# Fitting a nanobody to a loop-rich face of a CopC domain

A protein face made largely of loops poses an awkward chemical problem. On this CopC domain-containing protein from an Actinomycetes bacterium, a leucine and an isoleucine lay among glycines and charged residues. A binder had to cover the greasy side chains without leaving the neighbouring charges and backbone groups short of partners.

Target sequence: MVNKKVLTAALVVLLSLGGLPAQSHSQLVDASPRPNTTLTTSPRQVLLTFNEELIDLGGKSNVITVTNARNQRVAVGQTVVASNQLSASFSRNLAVGRYTVWWRAVSADGHPISGKYRFSITKRR

Starting nanobody: QVQLVESGGGLVQAGGSLRLSCAASGANSNLYLWTWFRQAPGKEREFVAAVNLKADTTTYLPSVKGRFTISRDNAKNTVYLQMSSLKPEDTAVYYCGGNDNYDEDYPVNVRYWGQGTQVTVSS

Here is the predicted structure of the unmutated complex.
């Protein structure tokens, strides 16, 4: 839990920045594939959109990871940071099944945030 | 624990230059990540520049690219921010940040912060 513990120090800086007291937090505001969706075609990429600019500190400071239903990593390309978006391309078409997207992003104020969501792929009849 | 101390701030006319310094000291003060951030009154802290020695990358806020240069002196365990063509909107407290604990699977981005140095750019 080292990564999560150190994020706690950054969280002190981010307290209540969102909302009407003029605080805002970097938050995920859109995702493709969408959370809890079922697709009939293999997506080309994961594309995550945030409400604030992101910064590229190099390394794995911003990262997208995908796992299948057996918790095995699915091959994705290098995570790309562009403005307020993260993306990673799938190397191969995905098989039918359930997938978990894990992500970490660093906002322009240096605060790291993370999350996860799932989507599924099924065959069209 | 690592301590970061900034220096070199001050008052400068628009179009002028300043060089900020950030010296690291303390146990395990070999940082792989050196950053500069700034915060103007009433505004959120914003990223300015970084060098990541593990990724071999240097990154700048677009509005300062070409005007600011981050550099490092290994022997002095110090990072610099050379600021040129300064504008009134560059007025802020400048903070040095760093990280010494690289973990490829769970990187900690900025772990240590300095207390900041004031830069004021007058017209």
């Amino acid at each position: 839990m080292v990564n999560k513990k150190v994020l706690t120090a950054a969280l002190v800086v981010l307290l209540s920045l969102g909302g009407l007291p003029a605080q805002s937090h970097s938050q995920l505001v859109d995702a493709s594939p969408r959370p809890n969706t079922t697709l009939t075609t293999s997506p080309r990429q994961v594309l995550l959109t945030f409400n604030e600019e992101l910064i590229d500190l190099g390394g794995k400071s911003n990262v997208i990871t995908v796992t299948n239903a057996r918790n095995q990593r699915v091959a994705v390309g290098q995570t790309v940071v562009a403005s307020n978006q993260l993306s990673a391309s799938f190397s191969r078409n995905l098989a039918v099944g359930r997938y978990t997207v894990w992500w970490r992003a660093v906002s322009a104020d240096g605060h790291p945030i993370s999350g996860k969501y799932r989507f599924s792929i099924t065959k069209r009849r | 624990q690592v301590q970061l101390v900034e220096s070199g701030g001050g008052l400068v006319q628009a179009g002028g230059s300043l060089r900020l310094s950030c010296a690291a000291s303390g146990a395990n003060s070999n940082l792989y990540l050196w950053t500069w951030f700034r915060q103007a009154p009433g505004k959120e802290r914003e990223f300015v520049a970084a060098v990541n020695l593990k990724a071999d990358t240097t990154t700048y806020l677009p509005s300062v690219k070409g005007r600011f240069t981050i550099s490092r002196d290994n022997a002095k365990n110090t990072v610099y921010l050379q600021m040129s063509s300064l504008k009134p909107e560059d007025t802020a407290v400048y903070y040095c940040g760093g990280n010494d604990n690289y973990d490829e699977d769970y990187p900690v981005n900025v772990r240590y912060w300095g207390q900041g140095t004031q830069v004021t750019v007058s017209s």

All structures and binding effects here were model predictions, and experiments might show otherwise. Numbering runs sequentially along each chain, without an antibody scheme.

In the starting model, binder Leu33, Phe47 and Asn109 gathered around target Leu57, while framework Phe37 and Phe47 covered target Ile55. Binder Asn52 and Thr59 hydrogen-bonded to the backbone of target Leu57 and Asp56, respectively. In CDR3, Glu104 formed a salt bridge with target Lys60, and Pro107 rested against target Lys60 and Arg104. This nanobody was the first working design, the best so far, on which mutants were built and against which they were compared.

## 1. Thr35→Glu

As far as predicted binding went, Thr35→Glu in CDR1 was detrimental. The threonine had only grazed target Leu57, and the mutant could not be placed reliably on the target. A longer, charged side chain may have been costly so near a hydrophobic one. The mutation was dropped.

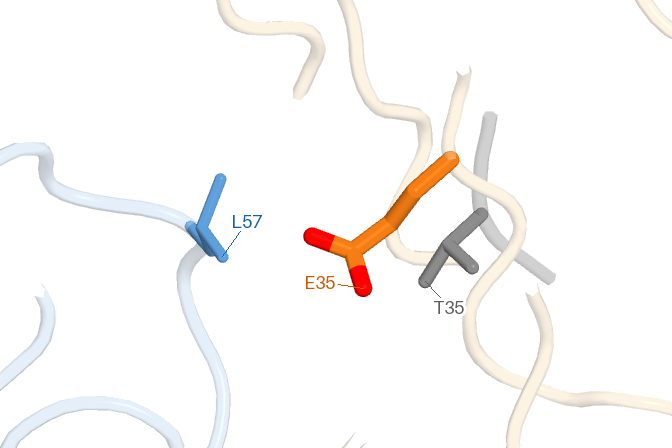
Thr35→Glu near target Leu57, with the old side chain in gray, the new one in orange and target residues in blue. Throughout, dashed lines are the polar contacts of just the one model drawn; only those that persist from model to model count as bonds in the text.

## 2. Leu33→Val, Glu104→Leu and Asn109→Gln

Modelled together, Leu33→Val, Glu104→Leu and Asn109→Gln appeared to impair binding. Binder Leu33 and Asn109 had both touched target Leu57, and binder Glu104 had paired with target Lys60. Valine has less reach than leucine, and leucine cannot make a salt bridge, but with no trustworthy complex neither explanation could be checked. The set was not kept.

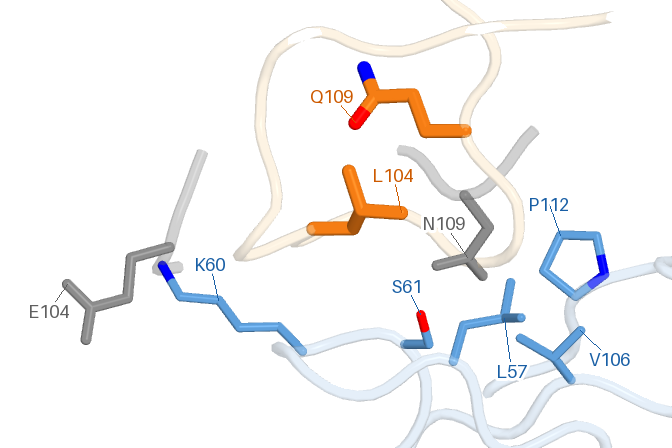
Asn109→Gln and Glu104→Leu with target Leu57, Lys60 and Pro112.

## 3. Ala55→Leu, Val108→Thr and Asn109→Met

Introducing Ala55→Leu, Val108→Thr and Asn109→Met lowered the predicted affinity. Binder Ala55 in CDR2 had sat against target Gly58, Val108 had lacked a stable partner, and Asn109 had met target Leu57. The mutant's position was uncertain. Leucine might have crowded the glycine backbone, though any of the mutations could have been responsible. The working design stayed as it was.

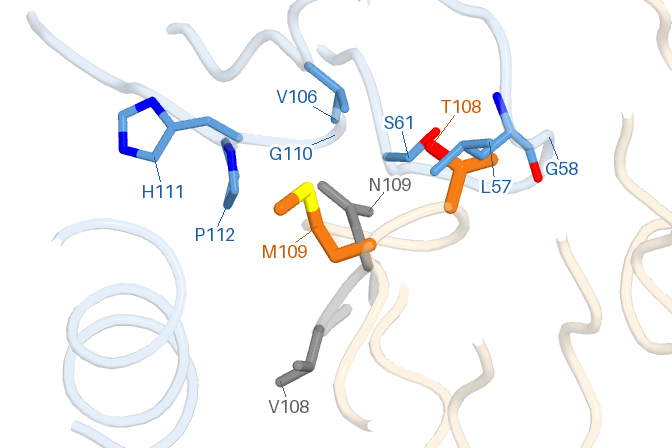
Val108→Thr and Asn109→Met, overlaid on the earlier design's pose, near target Leu57, Ser61 and Pro112.

## 4. Asn109→Ser

The Asn109→Ser mutant was expected to bind about as well as the working design. The binder settled differently, with residue 109 leaving target Leu57 for Pro112 and binder Val108 taking up contact with that leucine. Binder Asp105 gained a backbone hydrogen bond to target Arg104, while Pro107 lost touch with target Lys60. Gains and losses seemed to cancel, and serine was not adopted.

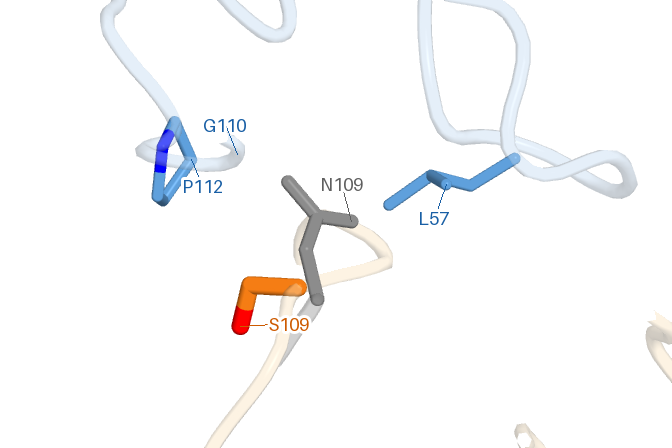
Asn109→Ser with target Leu57, Gly110 and Pro112, the old binder overlaid on the new pose.

## 5. Val108→Ser

In the Val108→Ser mutant, the computed hold on the target was essentially unchanged. Where valine had made no lasting contact, serine hydrogen-bonded through its backbone to target Arg104, and binder Glu104 no longer lay snugly against target Lys60. In this arrangement the valine side chain apparently contributed little. It was nevertheless retained.

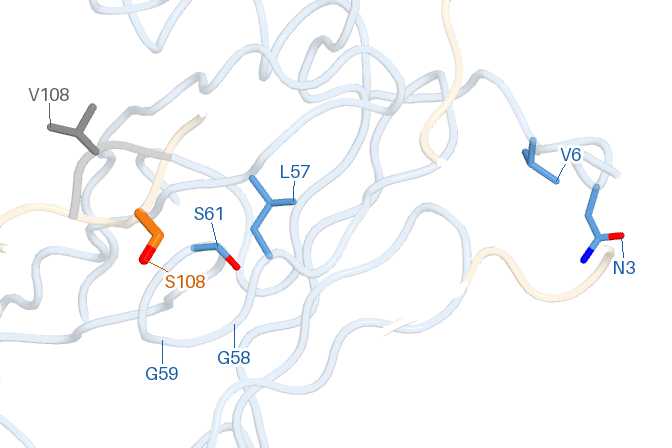
Val108→Ser beside target Leu57, Gly58, Gly59 and Ser61.

## 6. Leu33→Phe and Tyr106→Arg

For predicted binding, the pairing of Leu33→Phe and Tyr106→Arg was unfavorable. Binder Leu33 had rested on target Leu57, and Tyr106 had brushed target Arg104. No dependable complex emerged. The ring could have been too bulky, or the new arginine could have been repelled by the target's basic residues. Both mutations were discarded.

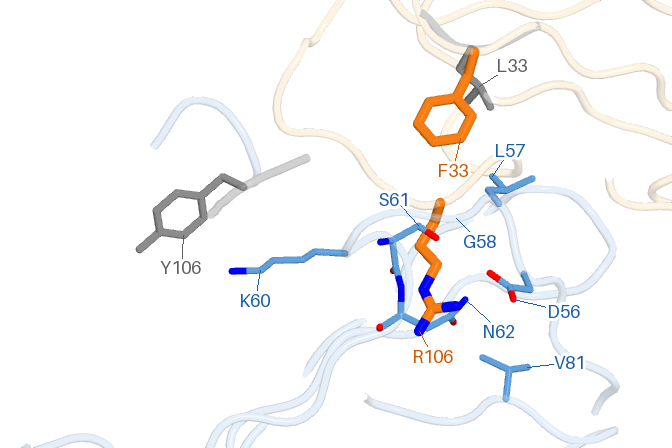
Tyr106→Arg and Leu33→Phe, overlaid on the earlier design's pose, near target Asp56, Leu57 and Lys60.

## 7. Leu33→Phe, Pro107→Glu and Val110→Thr

The combination of Leu33→Phe, Pro107→Glu and Val110→Thr appeared to weaken binding in the model. Binder Pro107 had lain against target Lys60 and Arg104, so glutamate offered a complementary charge, yet the mutant found no convincing placement. The other mutations altered the surroundings of target Leu57, enlarging binder Leu33 and making the lightly touching Val110 more polar. Their effects could not be separated, and none was kept.

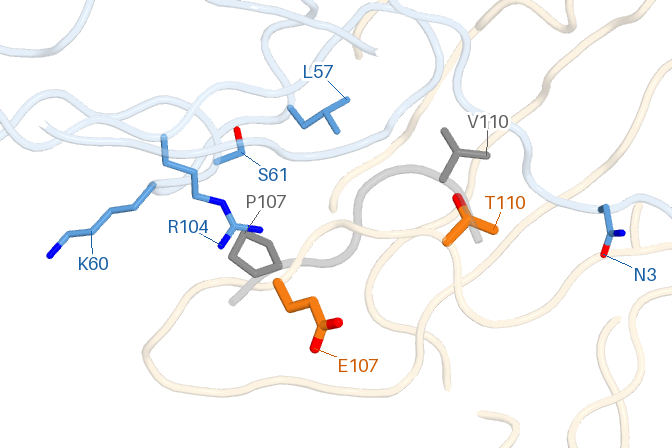
Pro107→Glu and Val110→Thr with target Leu57, Lys60 and Arg104.

## 8. Leu33→Phe and Ala50→Met

Introducing Leu33→Phe with Ala50→Met reduced the predicted affinity. Both mutations added bulk near target Leu57, which binder Leu33 had contacted firmly and Ala50 only faintly. The binding geometry was again unresolved. Every mutant carrying Phe33 had fared worse, which suggested crowding, although that mutation was never tested alone. The starting nanobody remained the working design.

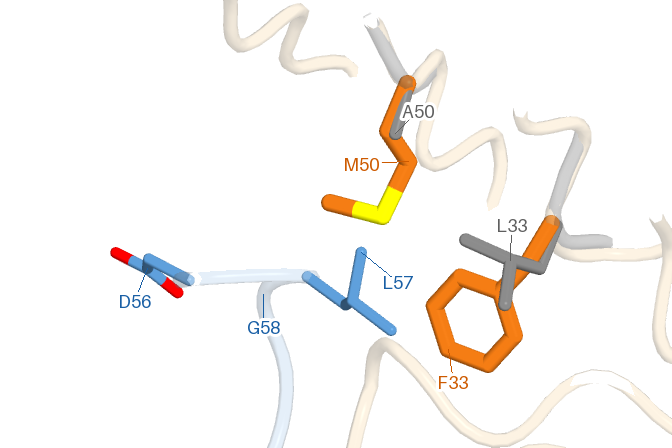
Ala50→Met and Leu33→Phe, overlaid on the earlier design's pose, beside target Asp56, Leu57 and Gly58.

## 9. Thr57→Ser and Asn109→Gln

The mutant with Thr57→Ser and Asn109→Gln was predicted to bind more avidly than the working design. In CDR2, serine kept threonine's light touch on target Gly58 but not on target Leu57. Binder residue 109 moved from that leucine to target Pro112. Binder Val108 now met target Leu57 and Thr59 settled against target Asp56, while binder Glu104 and Pro107 lost close contact with target Lys60.

Much of this exchange had also occurred with the neutral Asn109→Ser, so the contacts did not fully explain the gain, and neither mutation could be credited alone. Both were carried forward.

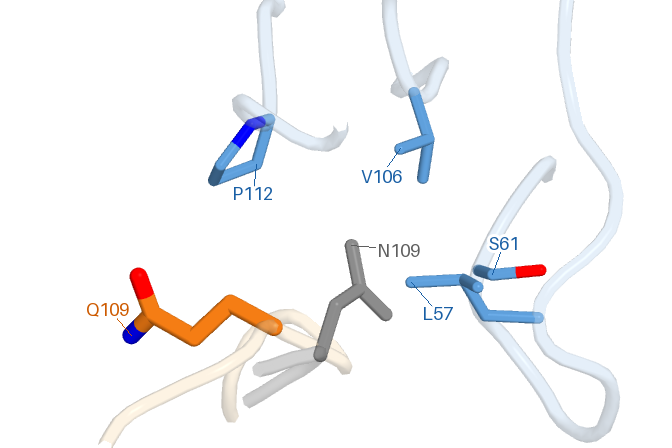
Asn109→Gln with target Leu57, Ser61, Val106 and Pro112.

## 10. Pro107→Tyr

In the Pro107→Tyr mutant, the predicted hold on the target was far stronger. Proline had touched target Arg104 and Pro112, whereas tyrosine lay against target Lys60, Val63 and Arg104. An aromatic ring suits such a patch, since it can cover a valine and the long hydrocarbon stems of basic side chains.

The binder also repositioned. Its Val108 reached target Gly59, formed a backbone-to-backbone hydrogen bond with target Lys60, and bonded through its backbone to target Arg104. Removing proline's constraint may have helped CDR3 make this fit. Binder Asn52 lost contact with target Gly58, as did binder Gln109 with target Pro112. This mutant became the working design.

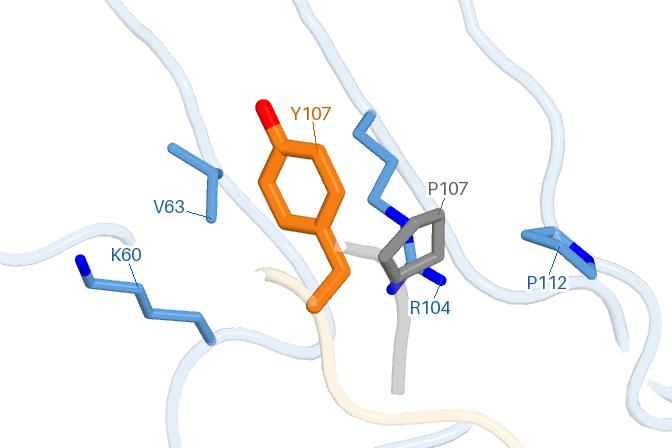
Pro107→Tyr among target Lys60, Val63, Arg104 and Pro112.

## 11. Val108→Tyr

As far as modelled binding went, Val108→Tyr was severely detrimental. The valine was by now nestled against target Leu57, Gly59, Lys60 and Ser61, with its backbone bonded to target Lys60 and Arg104. With tyrosine, no credible complex was obtained, probably because the ring was too large for this close fit. Valine stayed.

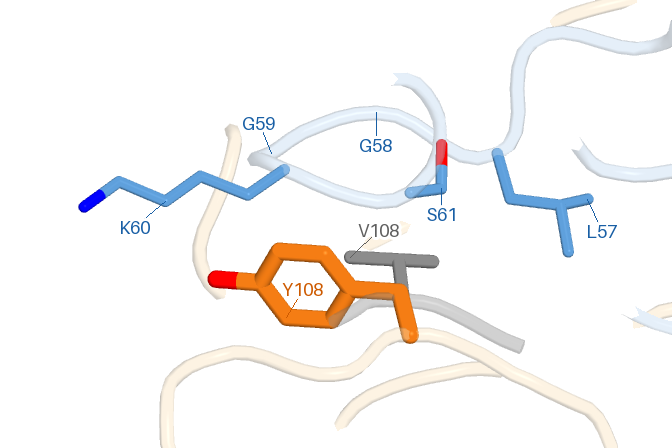
Val108→Tyr at the target loop from Leu57 to Ser61.

## 12. Asn99→Asp, Tyr106→Glu and Val110→Ile

Modelled together, Asn99→Asp, Tyr106→Glu and Val110→Ile appeared to enhance binding. Binder residue 99 had no persistent target contact before or after, and Glu106 only skimmed target Lys60, where tyrosine had lain closely. Ile110 made firm contact with target Leu57, which valine had just grazed. The binder shifted, and its Phe47 left that leucine.

Isoleucine's extra carbon was a plausible source of the gain, as was added negative charge near a basic patch, but neither was isolated. All three mutations entered the working design.

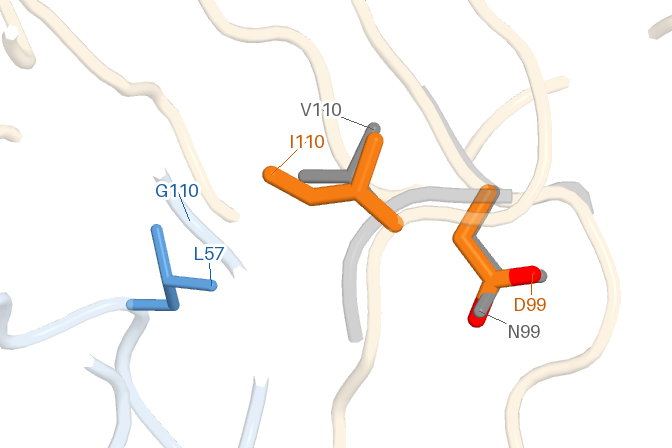
Val110→Ile and Asn99→Asp with target Leu57 and Gly110.

## 13. Tyr107→Pro

Introducing the reversion Tyr107→Pro lowered the predicted affinity. Proline touched target Pro112 in place of Lys60, Val63 and Arg104. In the altered arrangement, binder Glu104 and Asp105 gained backbone hydrogen bonds to target Arg104. However, binder Phe47 lost its backbone bond to target Ala108, Arg45 left target Asp109, and Val108 left target Gly59. The tyrosine thus seemed to help seat even the framework, and it was retained.

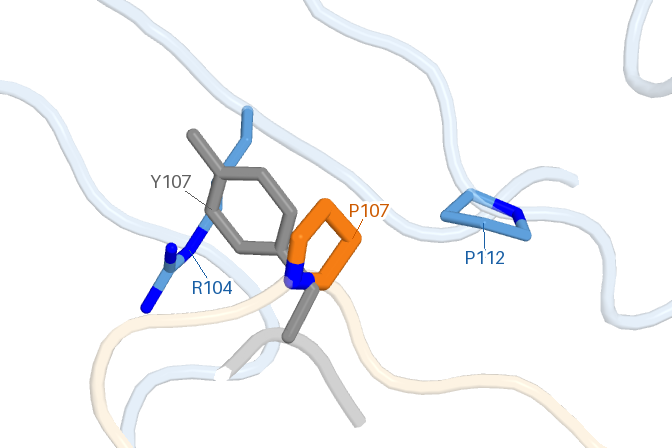
Tyr107→Pro with target Arg104 and Pro112, the old binder overlaid on the new pose.

## 14. Val108→Tyr

The Val108→Tyr mutant, this time built on the updated working design, was expected to bind far less avidly. Tyrosine lay along target Leu57, Gly58, Gly59 and Ser61, hydrogen-bonded to the Gly58 backbone, and kept the backbone bond to target Arg104. It gave up valine's contact and backbone pairing with target Lys60, and binder Arg45 parted from target Asp109. The new bond apparently could not make up for the disturbed fit, so the mutation was rejected.

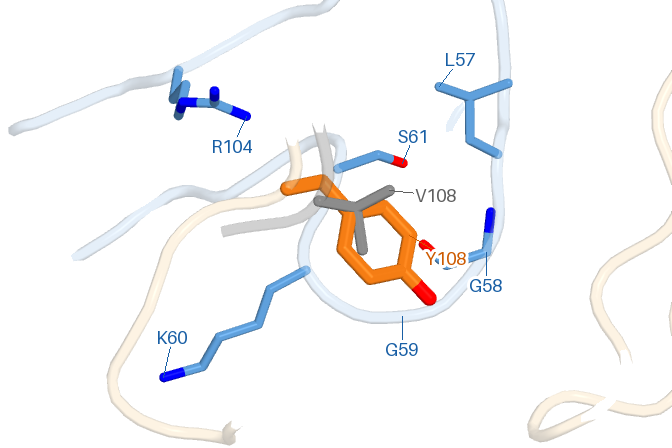
Val108→Tyr with target Leu57, Gly58, Gly59, Lys60, Ser61 and Arg104.

## 15. Asp105→Glu and Tyr107→Asp

With Asp105→Glu and Tyr107→Asp, the computed hold on the target was weaker. Binder residue 105 stayed in marginal contact with target Lys60. Asp107 formed a salt bridge with target Arg104 but lost the ring's contacts with target Lys60 and Val63, and binder Arg45 again left target Asp109. An ion pair seemed a poor substitute for broad aromatic cover, though Glu105 may have contributed. Neither mutation was kept.

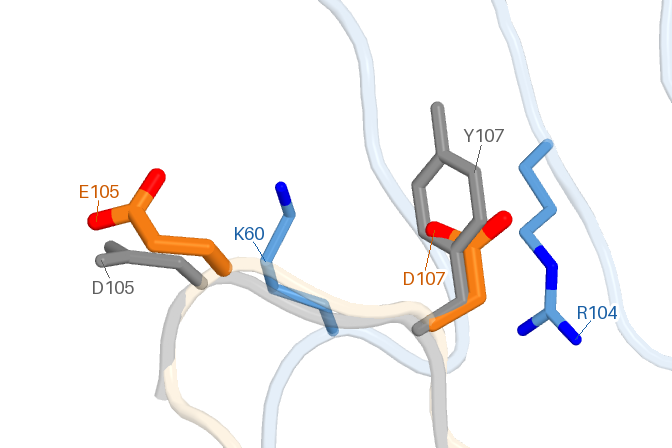
Tyr107→Asp and Asp105→Glu with target Lys60 and Arg104, the old binder overlaid on the new pose.

## The final design

The best design overall was mutant 12, which carried Thr57→Ser, Asn99→Asp, Tyr106→Glu, Pro107→Tyr, Asn109→Gln and Val110→Ile. It was predicted to bind far better than the starting nanobody, with moderate confidence in the modelled interface.

Final sequence: QVQLVESGGGLVQAGGSLRLSCAASGANSNLYLWTWFRQAPGKEREFVAAVNLKADSTTYLPSVKGRFTISRDNAKNTVYLQMSSLKPEDTAVYYCGGDDNYDEDEYVQIRYWGQGTQVTVSS

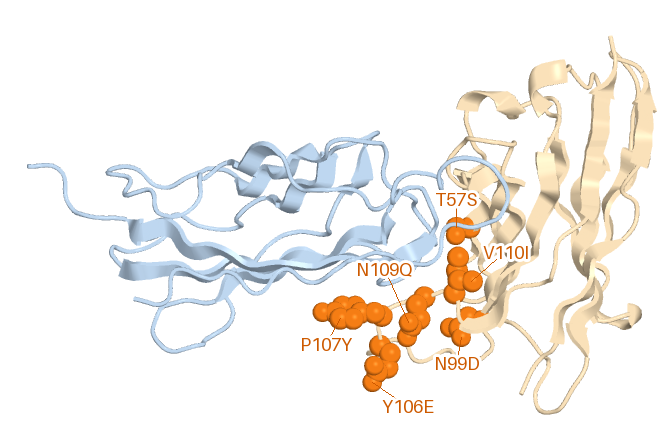
The final complex, with the target in pale blue, the binder in pale orange and side chains that differ from the start as orange spheres.

## What this target wants from a binder

The predictions most clearly favored tyrosine at binder position 107, spanning target Lys60, Val63 and Arg104. Beside it they favored a compact residue at 108, here valine, with its backbone bonded to target Lys60 and Arg104. Target Leu57 was held by the aliphatic side chains of binder Leu33, Val108 and Ile110.

The rest of the modelled interface came from residues that were never varied. Binder Phe37 and Phe47 covered target Ile55, and Ala55 sat against target Gly58. Binder Arg45, Phe47, Asn52 and Thr59 supplied hydrogen bonds to the target backbone.

The predictions disfavored tyrosine at binder position 108, proline at 107 and glutamate at 35. More tentatively, since these came only in combinations, they argued against an acid at 107 or a change of size at 33. Overall, they favored close nonpolar fit and intact backbone pairing over an added salt bridge or side-chain hydrogen bond that came at their expense.